# Mutating a nanobody against a bacterial DUF2203 protein

The nanobody covers a mostly helical face of a bacterial DUF2203 domain-containing protein, where aromatic and aliphatic side chains lie among charged and polar ones. All structures and outcomes here are computed, and none has been tested by experiment.

Target sequence: MTDTAVKYFTVAEANAALPYVRRVVEDIVAEYERWRDAIYRYELLSAGSAAEGGETEEQVALRADVDGIAQRINDYINELSAVGCVFKGFDGGLVDFYSRRETRDIFLCWKLGEAEIAHWHEIDAGFAGRQPLDPALMHRESD

Starting nanobody: QVQLVESGGGLVQPGRSLRLSCAASGYTLGFIRVAWYRQAPGKQRELVASILVDDYTNYADSVKGRFTISRDNGKNTVYLQMNSLKPEDTAVYYCNVDFDLYWGQGTQVTVSS

Backbone model:
Amino acid sequence: MTDTAVKYFTVAEANAALPYVRRVVEDIVAEYERWRDAIYRYELLSAGSAAEGGETEEQVALRADVDGIAQRINDYINELSAVGCVFKGFDGGLVDFYSRRETRDIFLCWKLGEAEIAHWHEIDAGFAGRQPLDPALMHRESD
Amino acid sequence: QVQLVESGGGLVQPGRSLRLSCAASGYTLGFIRVAWYRQAPGKQRELVASILVDDYTNYADSVKGRFTISRDNGKNTVYLQMNSLKPEDTAVYYCNVDFDLYWGQGTQVTVSS
Repeated sequence: MTDTAVKYFTVAEANAALPYVRRVVEDIVAEYERWRDAIYRYELLSAGSAAEGGETEEQVALRADVDGIAQRINDYINELSAVGCVFKGFDGGLVDFYSRRETRDIFLCWKLGEAEIAHWHEIDAGFAGRQPLDPALMHRESD
Repeated sequence: QVQLVESGGGLVQPGRSLRLSCAASGYTLGFIRVAWYRQAPGKQRELVASILVDDYTNYADSVKGRFTISRDNGKNTVYLQMNSLKPEDTAVYYCNVDFDLYWGQGTQVTVSS
């Protein structure tokens, strides 16, 4: 029952992955904005009529666009998982990296726009519970 | 790889409640539109409720005030709470990701005396 492995990152390892992770997260956030716009436009077009199979060409195209965007976003999220990090939210592009503080698991927490890994939080605390890393630890090469 | 498993359907009397669950593996439901559709015999499949990433919800007029869609991201599960059930709610209920990406196999809900 142990066919799933979690990669644990040092701060240095997470920072080394960050140039790639940042590019993927930028793509995710941009596609999510397109996804949201397309869904809301579709729902606006549908609000004044029953969906009895009388969709316009625009509505059909929007549904196809929405699904295509969703598939691309999923592919990007899978790219992040392959690196070993966890995508946590579209609002600002939030990513967590499994790490350890002494003997317990934590998340190193990064948000799109931050230059480097500079925060952490307890596994269950989420972004709201993020705390700054000790500056000395932010530049270590390895543990 | 992706599986959606609906559960919680059954036979109930009018006025009773059921709670449907859609549990996913291989896909994270918290990052996408998730919806419940239903299909009664001889009818086209119709949207019942949907929930977006920001928890914005939509409901068919026929179920507003009686049904509630909700999400538990910790369990990777979306729920449909169905209260005050009526015979016209009898249908197979399907969990759906986005519009046509993934569909569950469906769970039967039968409301009759």

Numbering runs sequentially along each chain rather than following an antibody scheme. Mutations always belong to the binder, and their contact partners to the target. Each candidate is built on and compared with the baseline, the best design so far.

## Candidate 1: D98K

Binder D98, in CDR3, hydrogen-bonds to target W35 and lies against the like-charged D67. The variant's predicted affinity sinks below the baseline. No reliable pose emerges. Reversing the charge looks attractive beside D67, but lysine may be too long for this spot.

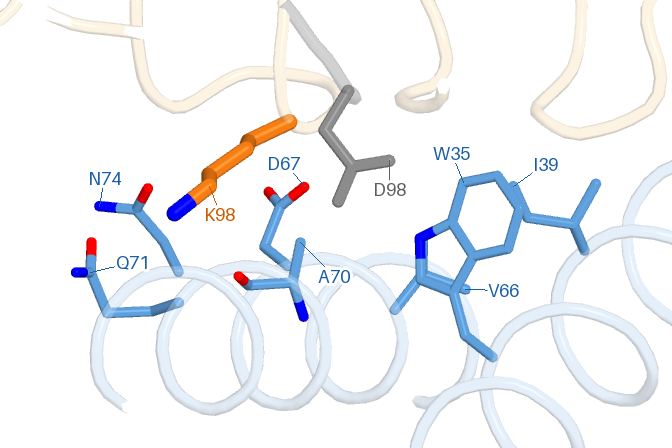
D98K overlaid on the baseline pose near target W35 and D67, with the old side chain gray, the new one orange and target residues blue. These views use one predicted model apiece and draw its polar contacts as dashes; the text goes by what most predictions agree on, which may be fewer bonds.

## Candidate 2: F31L, F99Y, Y102S

Binder F31 rests on target I77 and F90, F99 sits against Y42, R63 and V66, and Y102 grazes Q71. The computed verdict is detrimental. The model cannot place this binder confidently. Altering both phenylalanines may disturb packing, though no single mutation can be blamed.

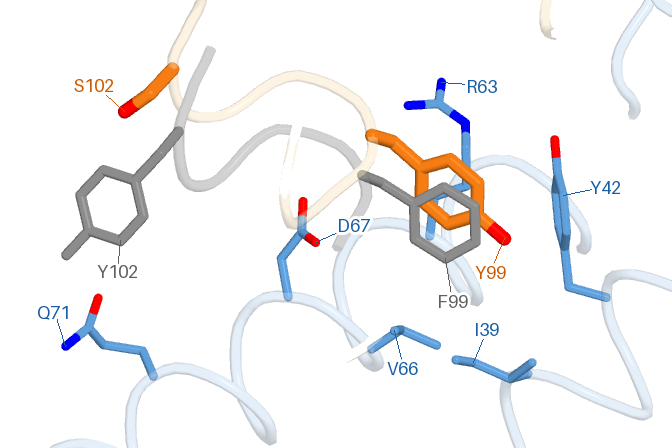
F99Y and Y102S overlaid on the baseline pose near target Y42, R63, V66 and Q71.

## Candidate 3: N58Y, F99K, L101K

Binder N58 hydrogen-bonds to target E43, F99 lies on Y42, R63 and V66, and L101 contacts A70. Together these mutations are predicted to weaken binding. The pose is uncertain. Two lysines replace nonpolar side chains, which may cost more than any attraction to target D67 repays.

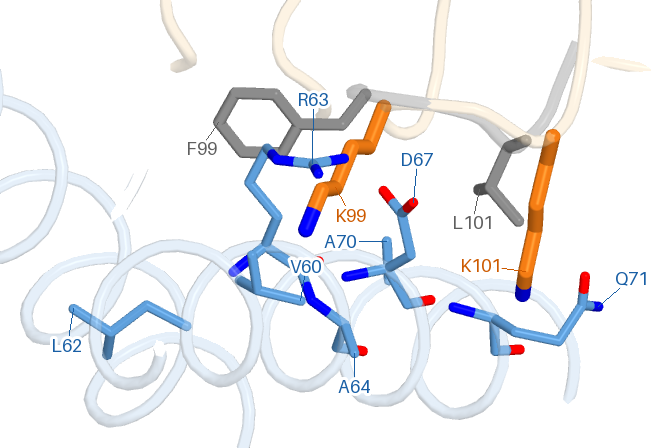
F99K and L101K overlaid on the baseline pose near target R63, D67 and A70.

## Candidate 4: I32L

Binder I32, in CDR1, leans on target A70. Predicted binding improves, and I32L enters the baseline. Leucine keeps A70 and adds target W35 and F90, while binder R33 loses its packing against I39. Leucine branches farther from the backbone than isoleucine, which probably lets it reach the aromatic rings.

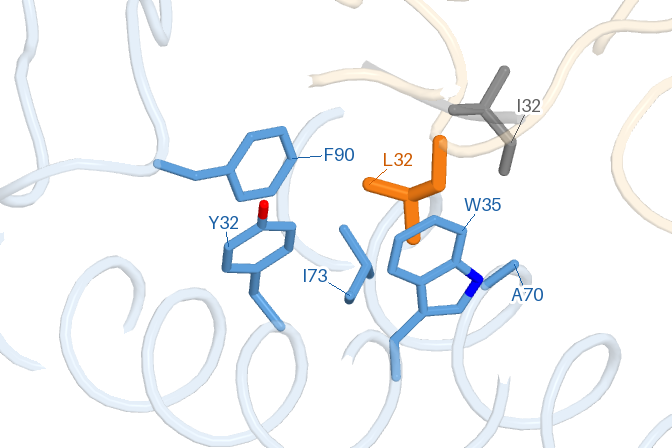
I32L among target W35, A70 and F90.

## Candidate 5: L29D, D100T, Y102F

Binder L29 has no lasting contact, D100 forms a salt bridge with target R63, and Y102 brushes Q71 and N74. Modelling suggests far poorer binding. No dependable pose results. Threonine cannot form the salt bridge, a plausible cost that is not separated from the other mutations.

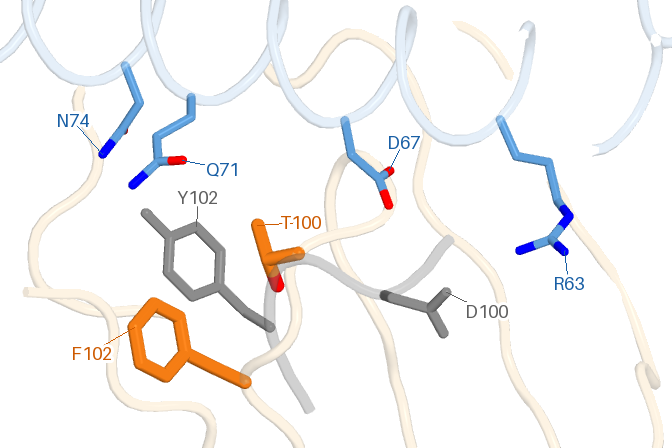
D100T and Y102F overlaid on the baseline pose near target R63, Q71 and N74.

## Candidate 6: F99N

Binder F99 nestles against target I39, Y42, R63 and V66, and its backbone hydrogen-bonds to D67. All told, the variant is expected to bind far more weakly. It finds no convincing pose. A small polar amide probably cannot replace the ring's broad nonpolar surface, consistent with the setbacks that included tyrosine or lysine here.

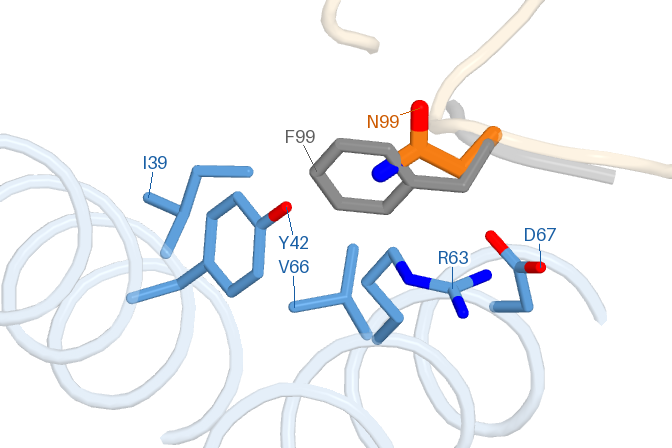
F99N overlaid on the baseline pose near target I39, Y42, R63 and V66.

## Candidate 7: V53G

Binder V53, in CDR2, touches the rings of target Y32 and F90. Predicted affinity falls far below the baseline. The binder's placement becomes uncertain. Glycine likely removes useful hydrophobic packing and may also loosen the loop.

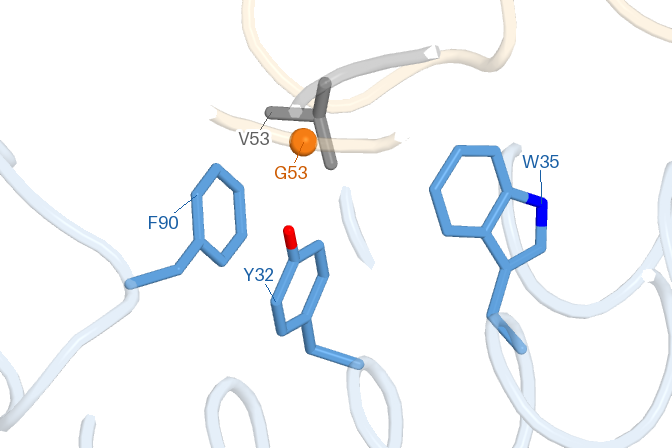
V53G beside target Y32, W35 and F90.

## Candidate 8: L32V

Binder L32 sits among target W35, A70 and F90. The modelled effect is strongly detrimental. No trustworthy pose is found. Valine is shorter and, like isoleucine, branches beside the backbone, so reach and shape seem to matter beyond hydrophobicity.

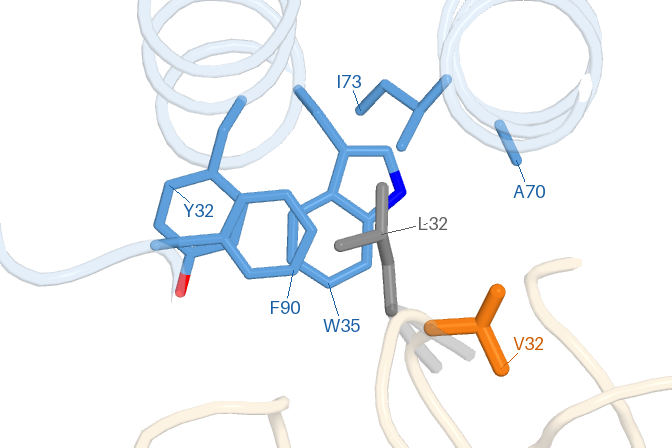
L32V among target W35, A70 and F90.

## Candidate 9: Y56V, T57I

In CDR2, binder Y56 skims target E43, and T57 makes no consistent contact. The pair is predicted to strengthen binding, and both mutations join the baseline. Neither new side chain touches the target steadily, so the contacts do not explain the gain.

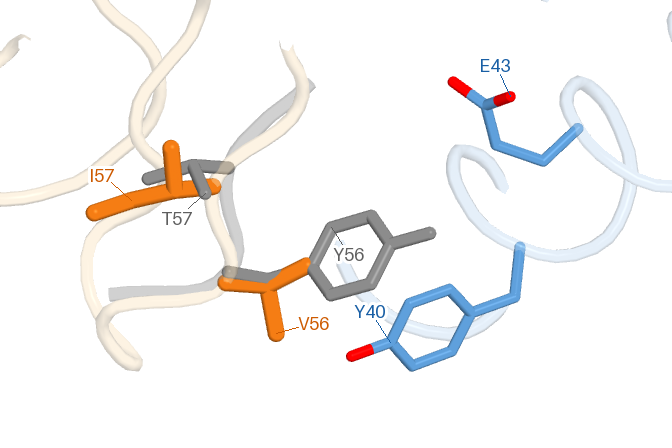
Y56V and T57I, with target Y40 and E43.

## Candidate 10: Y27L, L32I, L52G

Binder Y27 rests on target N74, L32 on Y32, W35 and A70, and L52 on W35. Predicted binding worsens sharply. The model settles on no clear pose. Restoring isoleucine undoes an earlier gain, and shrinking the other two side chains may compound the loss.

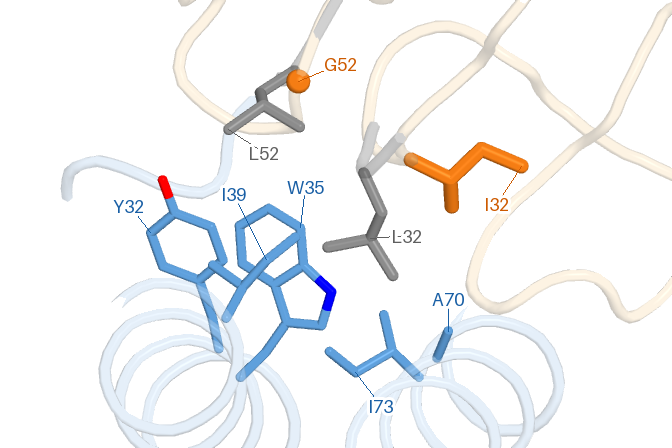
L32I and L52G overlaid on the baseline pose near target Y32, W35 and A70.

## Candidate 11: L29S, V56Y, D98G

Binder L29 and V56 lack steady contacts, while D98 now lies against target A70. The calculation suggests better binding, so all three mutations carry forward.

S29 lightly touches target N74, I77 and F90, the restored Y56 settles on Y40 and E43, and G98 grazes D67. Binder L52 gains contacts with I39 and Y40, and N58 regains its hydrogen bond to E43. Glycine may help by removing bulk and negative charge near D67, but the credit is shared.

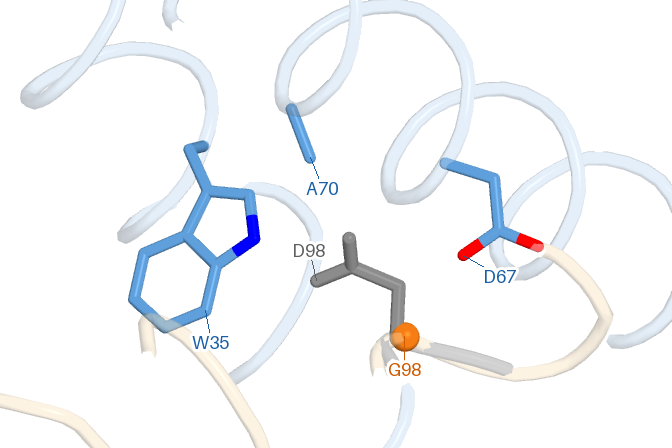
D98G near target W35, D67 and A70.

## Candidate 12: Y27W, L32R, R33D

In CDR1, binder Y27 contacts target N74, L32 lies among Y32, W35, A70 and F90, and R33 brushes W35 and I39. Overall, the variant is predicted to bind much more weakly. It adopts a different pose: W27 has no steady partner, R32 grazes target N74, and D33 hydrogen-bonds to it. Arginine's charge probably suits the leucine's hydrophobic site poorly.

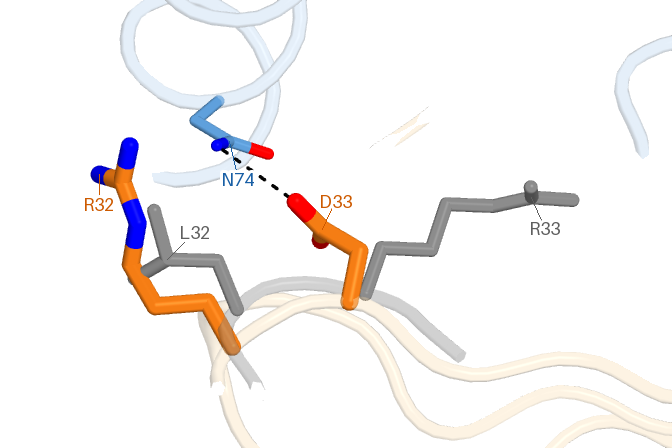
L32R and R33D near target N74, with the old binder overlaid on the new pose.

## Candidate 13: L32Y, V53N, N58R

Binder L32 and V53 share target Y32, W35 and F90, and N58 hydrogen-bonds to E43. Expected affinity drops below the baseline. The pose shifts, leaving the binder's new tyrosine on target A70, N53 just touching I39, and R58 without a steady partner. Binder Y27 and L52 also lose contacts. Weaker packing on the aromatic cluster is a likely cause.

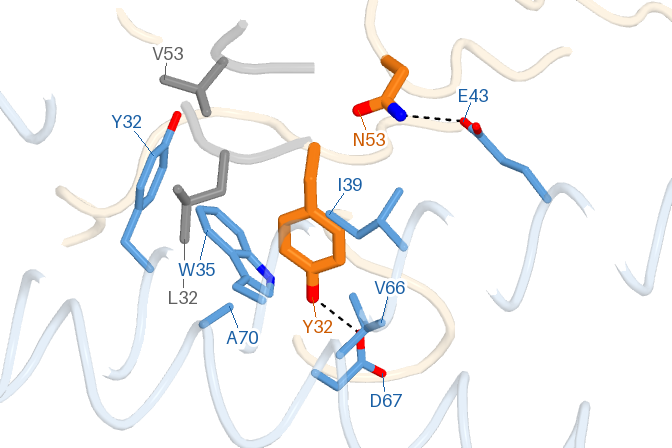
L32Y and V53N near target Y32, W35, I39 and A70.

## Candidate 14: V53R, D100N, L101Y

Binder V53 contacts target Y32, W35 and F90, D100 pairs with R63, and L101 lies along D67 and Q71. The computed verdict is heavily detrimental. Y101 keeps the leucine's partners, but R53 retains only F90. N100 holds its backbone hydrogen bond to D67 without the salt bridge, and binder T28 loses its bond to N78. These losses probably add up.

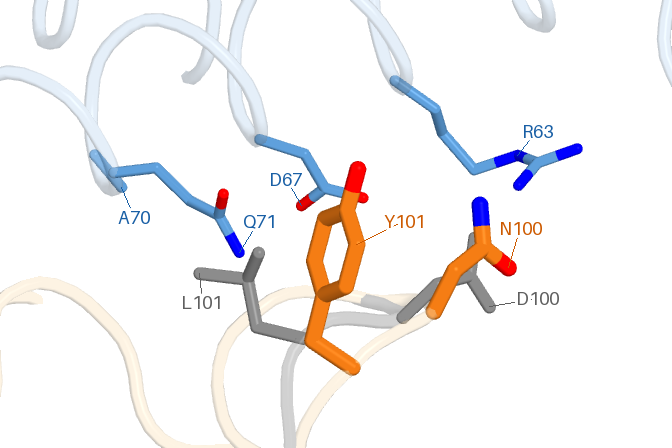
L101Y and D100N near target R63, D67 and Q71.

## Candidate 15: T28Q, L32I, R33F

Binder T28 hydrogen-bonds to target N78, L32 fits against A70 and the aromatic cluster, and R33 skims W35 and I39. This combination is predicted to weaken binding greatly. Its pose is unresolved. The result fits a preference for leucine at binder position 32, although the other mutations may contribute.

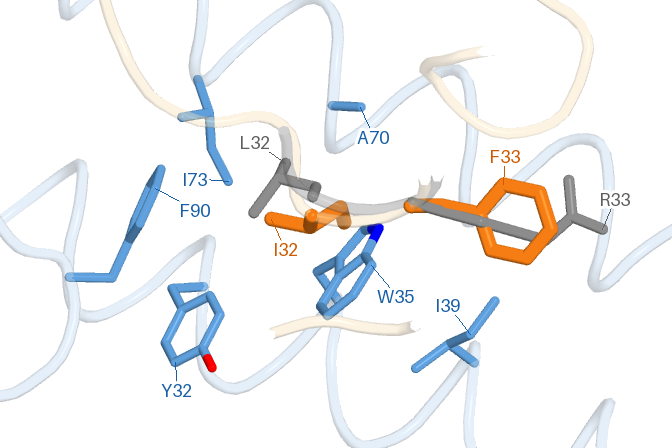
L32I and R33F overlaid on the baseline pose near target W35, I39, A70 and F90.

## Candidate 16: S29F, N58L, L101Q

Binder S29 brushes target N74, I77 and F90, N58 hydrogen-bonds to E43, and L101 rests on D67 and Q71. Modelled binding worsens. F29 finds no steady partner, L58 only grazes E43, and binder Y56 loses that glutamate. Q101 adds hydrogen bonds with D67 and binder R33 packs against I39, apparently too little to compensate.

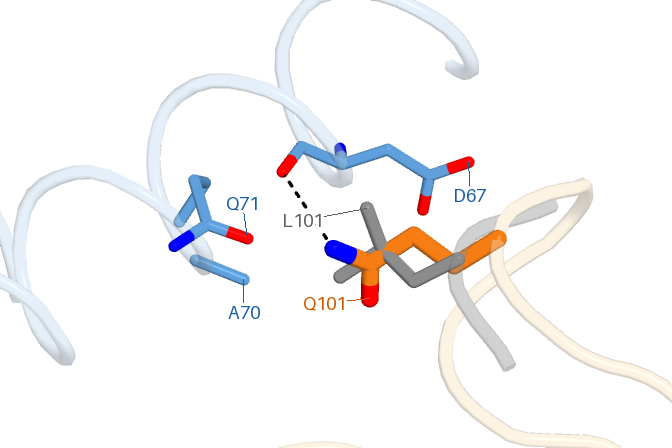
L101Q beside target D67, A70 and Q71.

## Candidate 17: Y27F, T28A, L52G

Binder Y27 lies on target N74, T28 hydrogen-bonds to N78, and L52 covers W35, I39 and Y40. The prediction points to much poorer binding. F27 keeps N74 and A28 bonds to it through the backbone, but G52 has no steady contact. Binder L32 loses target Y32 and F90, and D54 its bond to Y40. Removing the leucine may undermine neighboring contacts, though its effect is not isolated.

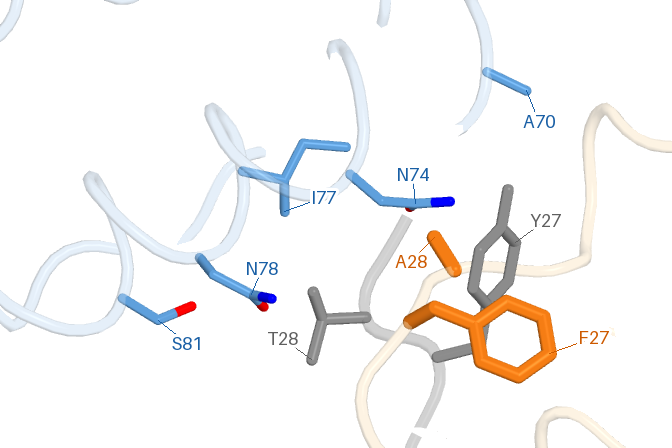
T28A and Y27F near target N74 and N78.

## The best design

Candidate 11 is the best overall, carrying L29S, I32L, T57I and D98G. Its modelled interface is confident, and its predicted binding is far better than that of the starting nanobody.

Final sequence: QVQLVESGGGLVQPGRSLRLSCAASGYTSGFLRVAWYRQAPGKQRELVASILVDDYINYADSVKGRFTISRDNGKNTVYLQMNSLKPEDTAVYYCNVGFDLYWGQGTQVTVSS

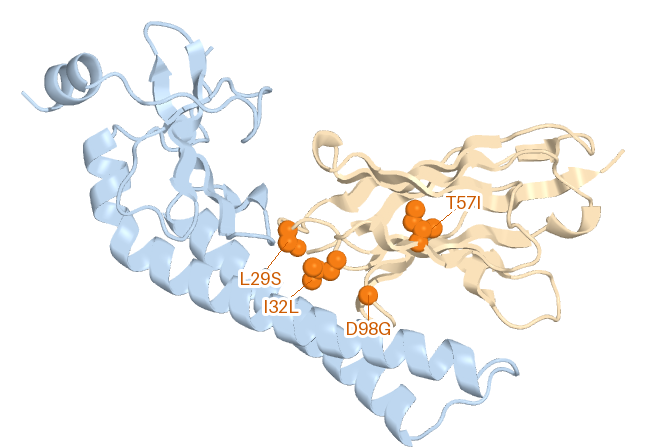
The final complex, with the target pale blue, the binder pale orange and side chains that differ from the start as orange spheres.

## What this target wants

The predictions favor well-fitted nonpolar side chains. Single mutations give the clearest evidence: binder L32 and V53 suit the cluster of target Y32, W35 and F90, and F99 suits the patch around I39, Y42 and V66. Binder L52 and Y56 extend the packing across target Y40, while Y27 and L101 cover N74 and Q71.

The favored design also keeps polar links from binder T28 to target N78, D54 to Y40, N58 to E43 and D100 to R63, plus CDR3 backbone bonds to D67. It has small residues at binder positions 29 and 98. None of these features was tested alone.

The predictions argue against isoleucine or valine at binder position 32, glycine at 53, asparagine at 99 and lysine at 98. More tentatively, they discourage removing L52, neutralizing D100, or trading hydrophobic contacts for charged side chains.